A tryptophan in a loop of the target, an Fe2OG dioxygenase domain-containing protein, is the most distinctive residue of the site addressed by this 78-residue minibinder. All structures, and all judgments of whether a swap helps or harms binding, are computed rather than measured.

Target sequence: MTTTTPSEKIASLAVVNYEKLASRDAAEVQKLVQASQTVGMFYLDLRGPRTQAIFEDVPTIFKTGHEFFTLPQQSEEKTQSLREGMERGYHVGKGFEYYEIARDEFQLGKWVLPATFEPQKERITRTIKTFNDAVQTVLTELCAAVDIKIPELSDDPTVPSDTALKLVYKPPIHDAGKVIHPWHTDFGLATLLWYDEVTTQLPIYDAKGAQTDAWETVPVIEGSVLINVADELAVKSGGRLHSTVHRVVAPPGAKRVRNGIIYLLRPYKA

Starting binder: MIDEKDYDPDIPGPLNVILRMEAYGEPGLEPSKISKEMIDELYDYAKDLLEDKPDNPKVKKAYDRVKELREKVHKLNE

Predicted starting complex, target first:
């Protein structure tokens, strides 16, 4: 009798350099387009002069998030941040919490941060701008490559949308490899992920393009974020851009808090 | 004329894909392309969510869709 343990494989994703992409380096643009038409997920290397501040801002936001998320559930800061029936504000899930800042309200000066986060308002503002500029640069090149135009390329933060910066807080868990979020694709145009630990897996497909039962792990790469194409962009492209199936798992042996920032670029609302 | 994709903050992202499939068909999800273990993962998740939120009609709808898809996937792999 033979027992087989699924072997873990490491995903080999493209690494796109943001500074080269922003200067429209032809080889870097081609790398971005190829990755977006195949896997639909790639690293964006954010090291460079226009983005240098985020490497201090994001860890500071994580530290501040720890102060906020460890407040009692009934604290005034948490209860006043609830927005029932909306994708905005403070949320409690199974085994995680998150705080979702609506870009449109934030840019209009209508978003009230919890007192714990208020001292970091300038860092949050820079982070939203940096991540939005990065995702907009990606969108611009992808839309040009597949010859489409979408209204979101105007980059008007005052137009209503569910575009958001989402701060994710996951307390320690002991079940290494536990599936936290089963496989899915993302709603919207594109997703940018910054996690401080490995959480993302991609399915392995067979030669006929069918999912197997095996998964590959997407490691965290220093200086880079993950970006994936989401459903609405894939549909608008006529399927020429691929919306990536993925899942979120607990990392092996992790006994510490896991922090994440997700920037969700969502369609304009009518 | 309403062509907006539905998103419900009470429905986890994995199950919102299923609700979108019902509204617009199966864009990129076919029973022949889904493994039994992957559909069972989604089914177990939907079942647990329905137990937590039995009165949410969107959760029930998502559960019913996943259950239906699961049967098709399992039948193809008999």
């Amino acid at each position: 009798m033979t027992t087989t343990t699924p072997s873990e494989k490491i995903a080999s994703l493209a690494v796109v350099n943001y500074e080269k992409l922003a200067s429209r380096d032809a080889a870097e643009v081609q790398k971005l387009v190829q990755a977006s038409q195949t896997v639909g997920m790639f690293y964006l290397d954010l090291r460079g002069p226009r983005t240098q501040a985020i490497f201090e801002d994001v860890p500071t936001i994580f530290k501040t998030g720890h102060e906020f998320f460890t407040l009692p559930q009934q604290s005034e800061e948490k209860t006043q941040s609830l927005r029932e029936g909306m994708e905005r504000g403070y949320h409690v899930g199974k085994g995680f919490e998150y705080y979702e800042i609506a870009r449109d309200e934030f840019q209009l000066g209508k978003w009230v941060l919890p007192a714990t986060f208020e001292p970091q308002k300038e860092r949050i503002t820079r982070t939203i701008k940096t991540f939005n500029d990065a995702v907009q640069t990606v969108l611009t090149e992808l839309c040009a490559a597949v010859d489409i135009k979408i209204p979101e390329l105007s980059d008007d933060p005052t137009v209503p949308s569910d575009t958001a910066l989402k701060l994710v807080y996951k307390p320690p868990i002991h079940d290494a490899g536990k599936v936290i979020h089963p496989w899915h694709t993302d709603f919207g145009l594109a997703t940018l992920l910054w996690y401080d630990e490995v959480t993302t897996q991609l399915p392995i497909y067979d030669a006929k393009g069918a999912q197997t039962d095996a998964w590959e792990t997407v490691p965290v790469i220093e200086g880079s974020v993950l970006i994936n194409v989401a459903d609405e962009l894939a549909v608008k492209s006529g399927g020429r851009l691929h919306s990536t199936v993925h899942r979120v798992v607990a990392p092996p042996g992790a006994k510490r808090v896991r922090n994440g920032i997700i920037y969700l670029l969502r369609p304009y609302k009518a | 004329m309403i062509d907006e994709k539905d998103y419900d903050p009470d429905i986890p992202g994995p199950l919102n894909v299923i609700l979108r499939m019902e509204a617009y068909g199966e864009p990129g999800l076919e029973p022949s392309k889904i493994s039994k273990e992957m559909i069972d993962e989604l089914y177990d998740y939907a079942k647990d969510l329905l137990e937590d939120k039995p009165d949410n009609p969107k959760v029930k709808k998502a559960y019913d869709r996943v259950k239906e898809l699961r049967e098709k996937v399992h039948k193809l792999n008999e």

In the starting design, binder residues L29, M38, E41 and L42 gather around that tryptophan, W183. Binder P14 and V17 lie along the same target loop, and binder R20 forms a salt bridge with target D231.

## Mutant 1: K33N and E41S

Following K33N and E41S, predicted affinity decreases relative to the starting design. Binder K33, in a loop, originally touches target A210 and hydrogen-bonds to the backbones of K208 and Q211. E41, in helix 2, pairs with target R247 and contacts V179, P182 and W183. The mutant cannot be placed reliably on the target, so its contacts are unknown and neither swap can be blamed alone. The starting design remains the current lead.

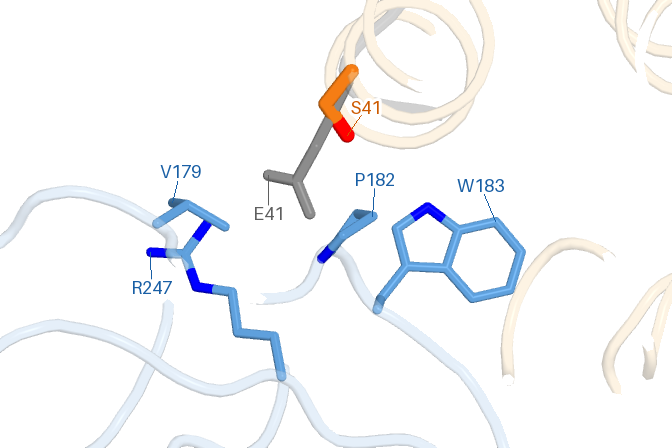
E41S near target V179, P182, W183 and R247, with the old side chain gray, the new one orange and target residues blue. In every panel, a dashed line is a polar contact in that particular model; the text goes by what most predictions agree on, which may be fewer bonds.

## Mutant 2: E26L and M38N

In silico, the affinity of the E26L/M38N mutant improves greatly over the current lead. Binder loop residue E26 has no stable partner, whereas L26 rests against target D231. In helix 2, N38 gives up methionine's contact with target P203 but keeps those with W183, Q211 and W215, adding hydrogen bonds to Q211, W215 and the T212 backbone. Binder R20 and Y24 also gain hydrogen bonds, to the target's T185 backbone and E232 respectively.

A short amide plausibly suits these polar partners, and removing a negative charge near D231 may help, although the contributions cannot be separated. Both swaps are carried forward.

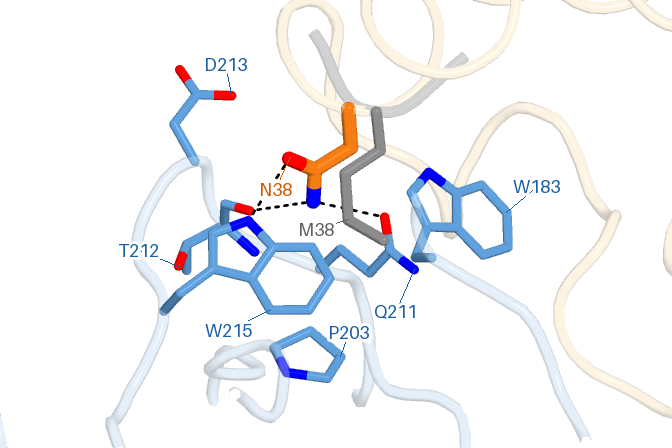
M38N among target W183, P203, Q211, T212, D213 and W215.

## Mutant 3: V17I and E37N

In the V17I/E37N mutant, modelled recognition of the target is about the same. In helix 1, I17 touches target H184 and T185 just as valine does. In helix 2, N37 replaces a like-charge approach to target D213 with a neutral contact, while binder Y24 loses its packing against D231 and E232. The effects may be small or may cancel, and neither swap is kept.

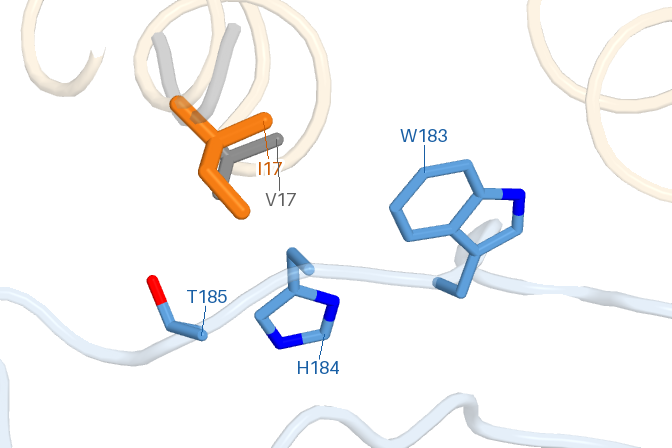
V17I beside target W183, H184 and T185.

## Mutant 4: K33N

Under K33N alone, predicted binding is better. The binder loop loses its contacts with target K208 and A210 but retains the backbone-to-backbone hydrogen bond with Q211, and nearby binder S35 gains its own backbone hydrogen bond to Q211. The shorter side chain may let the loop settle more favorably, despite some lost packing at binder V17 and Y24. This mutant becomes the current lead, and it suggests that the decline in mutant 1 reflects E41S or the earlier sequence background.

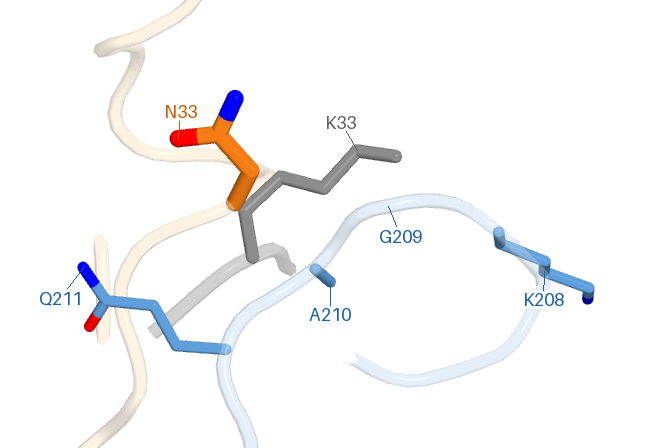
K33N alongside target K208, G209, A210 and Q211.

## Mutant 5: P27R

Should the binder carry P27R, its affinity is expected to fall. Loop residue P27 sits against target V235 and G239, whereas arginine reaches to H242 and the Q37 backbone, hydrogen-bonding to both. These bonds apparently do not repay the loss of proline's compact packing or its restraint on the loop. The swap is dropped.

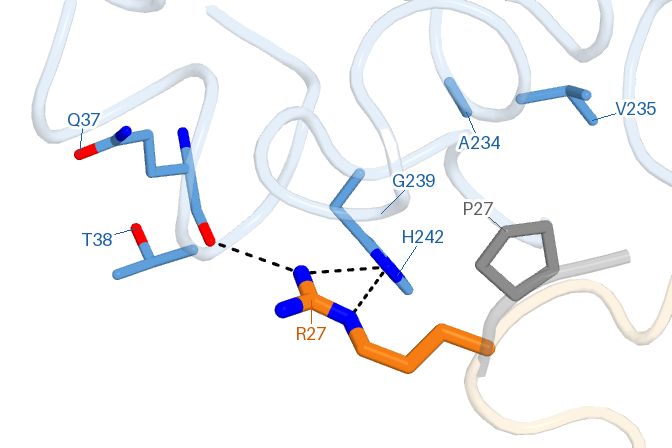
P27R with target Q37, V235, G239 and H242.

## Mutant 6: L29I

By the model's reckoning, the L29I mutant binds about as well as the current lead. This binder loop position touches target W183 with either side chain, and isoleucine also reaches V245. The two similarly sized hydrophobic residues seem interchangeable here, and L29 stays.

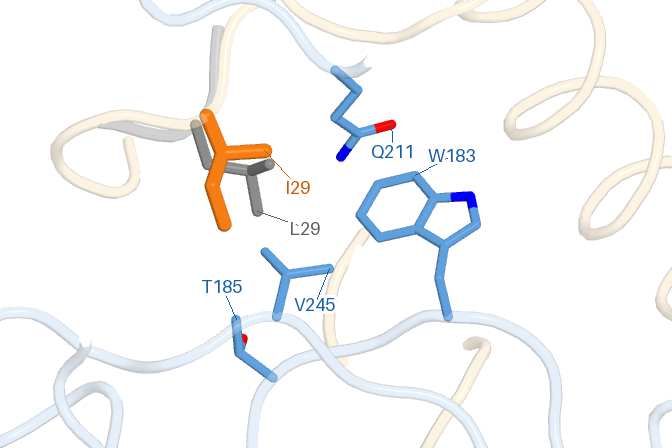
L29I near target W183, T185, Q211 and V245.

## Mutant 7: Y24L and N38Q

Following Y24L and N38Q, computed affinity decreases sharply against the current lead. In helix 1, L24 keeps tyrosine's contact with target V235 and adds D231. Q38 bonds to the target's T212 backbone but lacks asparagine's hydrogen bonds to Q211 and W215. The binder shifts, and its R20 and S35 lose hydrogen bonds to T185 and Q211 respectively. Glutamine's extra methylene may misplace the amide, though losing the aromatic ring at position 24 could also matter. Both swaps are discarded.

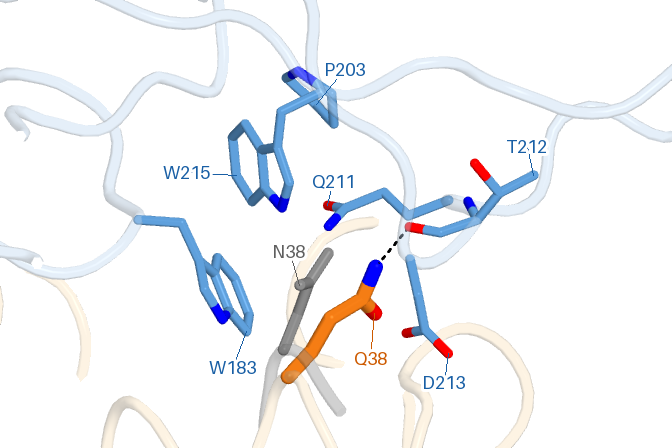
N38Q among target W183, Q211, T212 and W215.

## Mutant 8: L26H

In silico, the L26H mutant's affinity declines steeply. Leucine in this binder loop lies against target D231, while histidine instead meets T185 and hydrogen-bonds to the S243 backbone. Binder S35 also loses contacts with target Q211. Together with mutant 2, this suggests that position 26 favors nonpolar packing over a polar or charged group. L26 is retained.

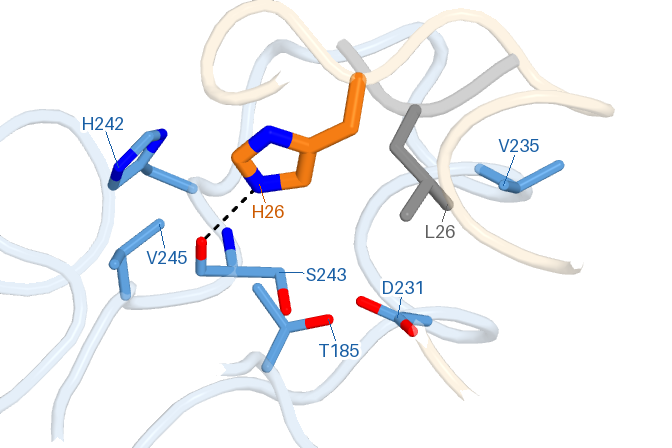
L26H with target T185, D231, V235 and S243.

## Mutant 9: N33W

In the N33W mutant, predicted recognition of the target is poorer. The backbone hydrogen bond from position 33 to target Q211 persists, but the indole finds no partner, and binder S35 loses its hold on Q211. Since the S35 backbone bond is absent with lysine too, a large side chain here may disturb the loop. The current lead keeps N33.

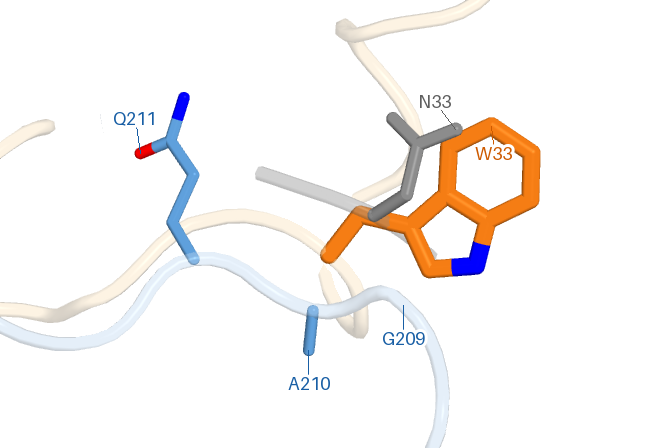
N33W beside target G209, A210 and Q211.

## Mutant 10: V17K

Under V17K, modelled binding is far worse. Valine's contact with target H184 gives way to a hydrogen bond with T185 and a salt bridge with D231. Binder R20, one helical turn away, loses its own interactions with those same two residues. Lysine therefore seems to displace a better-placed arginine, and the swap is rejected.

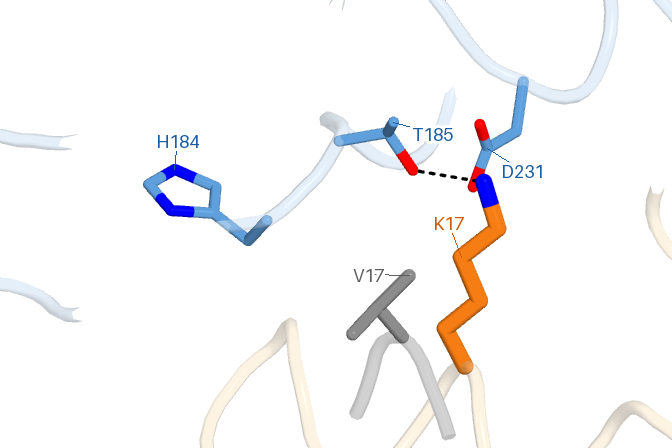
V17K near target H184, T185 and D231.

## Mutant 11: V17S

Should the binder carry V17S, its affinity is predicted to rise. Serine preserves the contact with target H184 and hydrogen-bonds to both the side chain and backbone of T185. The binder repositions, bringing its I18 onto W183, M21 onto T185 and Y24 onto D231. A small hydroxyl probably lets helix 1 fit the target loop more closely without competing with R20. This mutant becomes the current lead.

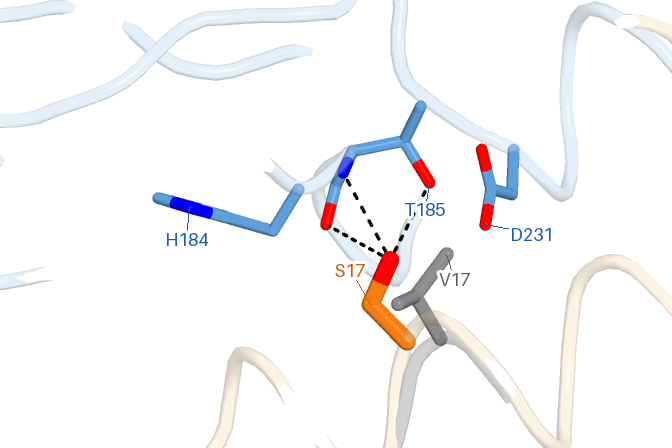
V17S near target H184, T185 and D231.

## Mutant 12: E41H

By the model's reckoning, the E41H mutant is about as good a binder as the current lead. Glutamate touches target V179 and P182, bonds to the W183 backbone and pairs with R247, while histidine makes no lasting contact. The contacts do not explain why this loss is tolerated. E41 stays.

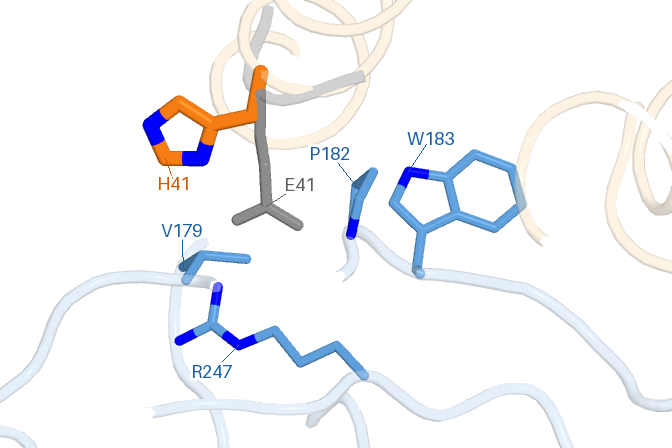
E41H with target V179, P182, W183 and R247.

## Mutant 13: E37Q

Following E37Q, predicted affinity is maintained. Glutamine remains against target D213, removes the like-charge pairing and hydrogen-bonds to that residue's backbone. As in mutant 3, neutralizing this helix 2 position brings no clear benefit, suggesting that the repulsion is weak. The swap is not adopted.

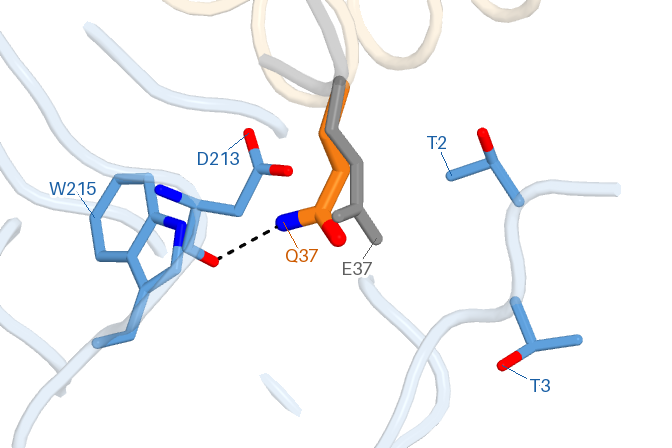
E37Q near target T2, T3, D213 and W215.

## Mutant 14: P14Q

In silico, the P14Q mutant's affinity declines relative to the current lead. Both residues contact target H181, P182 and H184, but binder L26 loses target V235 and binder S35 loses its backbone bond to Q211. The local contacts offer no explanation, although proline's rigidity may help position helix 1. P14 is retained.

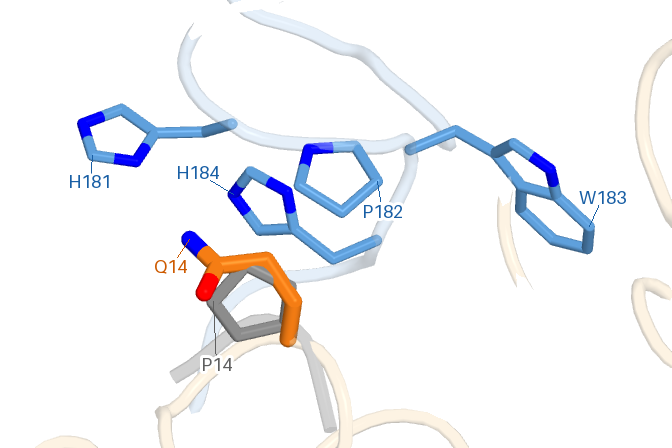
P14Q against target H181, P182, W183 and H184.

## The final design

The best design is mutant 11, which carries V17S, E26L, K33N and M38N and is predicted to bind far better than the start, with a confidently modelled interface.

Final binder: MIDEKDYDPDIPGPLNSILRMEAYGLPGLEPSNISKENIDELYDYAKDLLEDKPDNPKVKKAYDRVKELREKVHKLNE

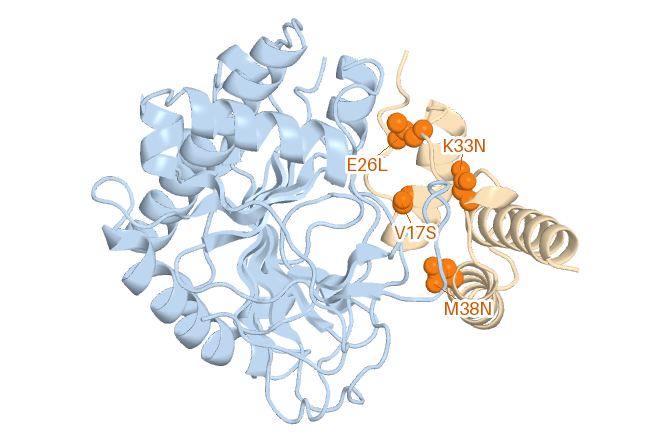
The final complex, with the target pale blue, the binder pale orange and side chains that differ from the start as orange spheres.

The predictions favor a binder that surrounds target W183 with hydrophobic residues (I18, L29, I34 and L42) and places short polar side chains nearby: serine at 17 for target T185, and asparagine at 38 for Q211 and W215, though position 38 is never varied alone. They also favor asparagine at 33, leucine at 26 against target D231 and V235, prolines at 14 and 27, and an undisturbed salt bridge from binder R20 to D231.

Isoleucine at 29, a neutral amide at 37 and histidine at 41 appear tolerated. The swaps to avoid include lysine at 17, histidine at 26, arginine at 27, large residues at 33, and Y24L combined with N38Q. Several of these create new polar contacts at the expense of existing ones and still lower predicted affinity.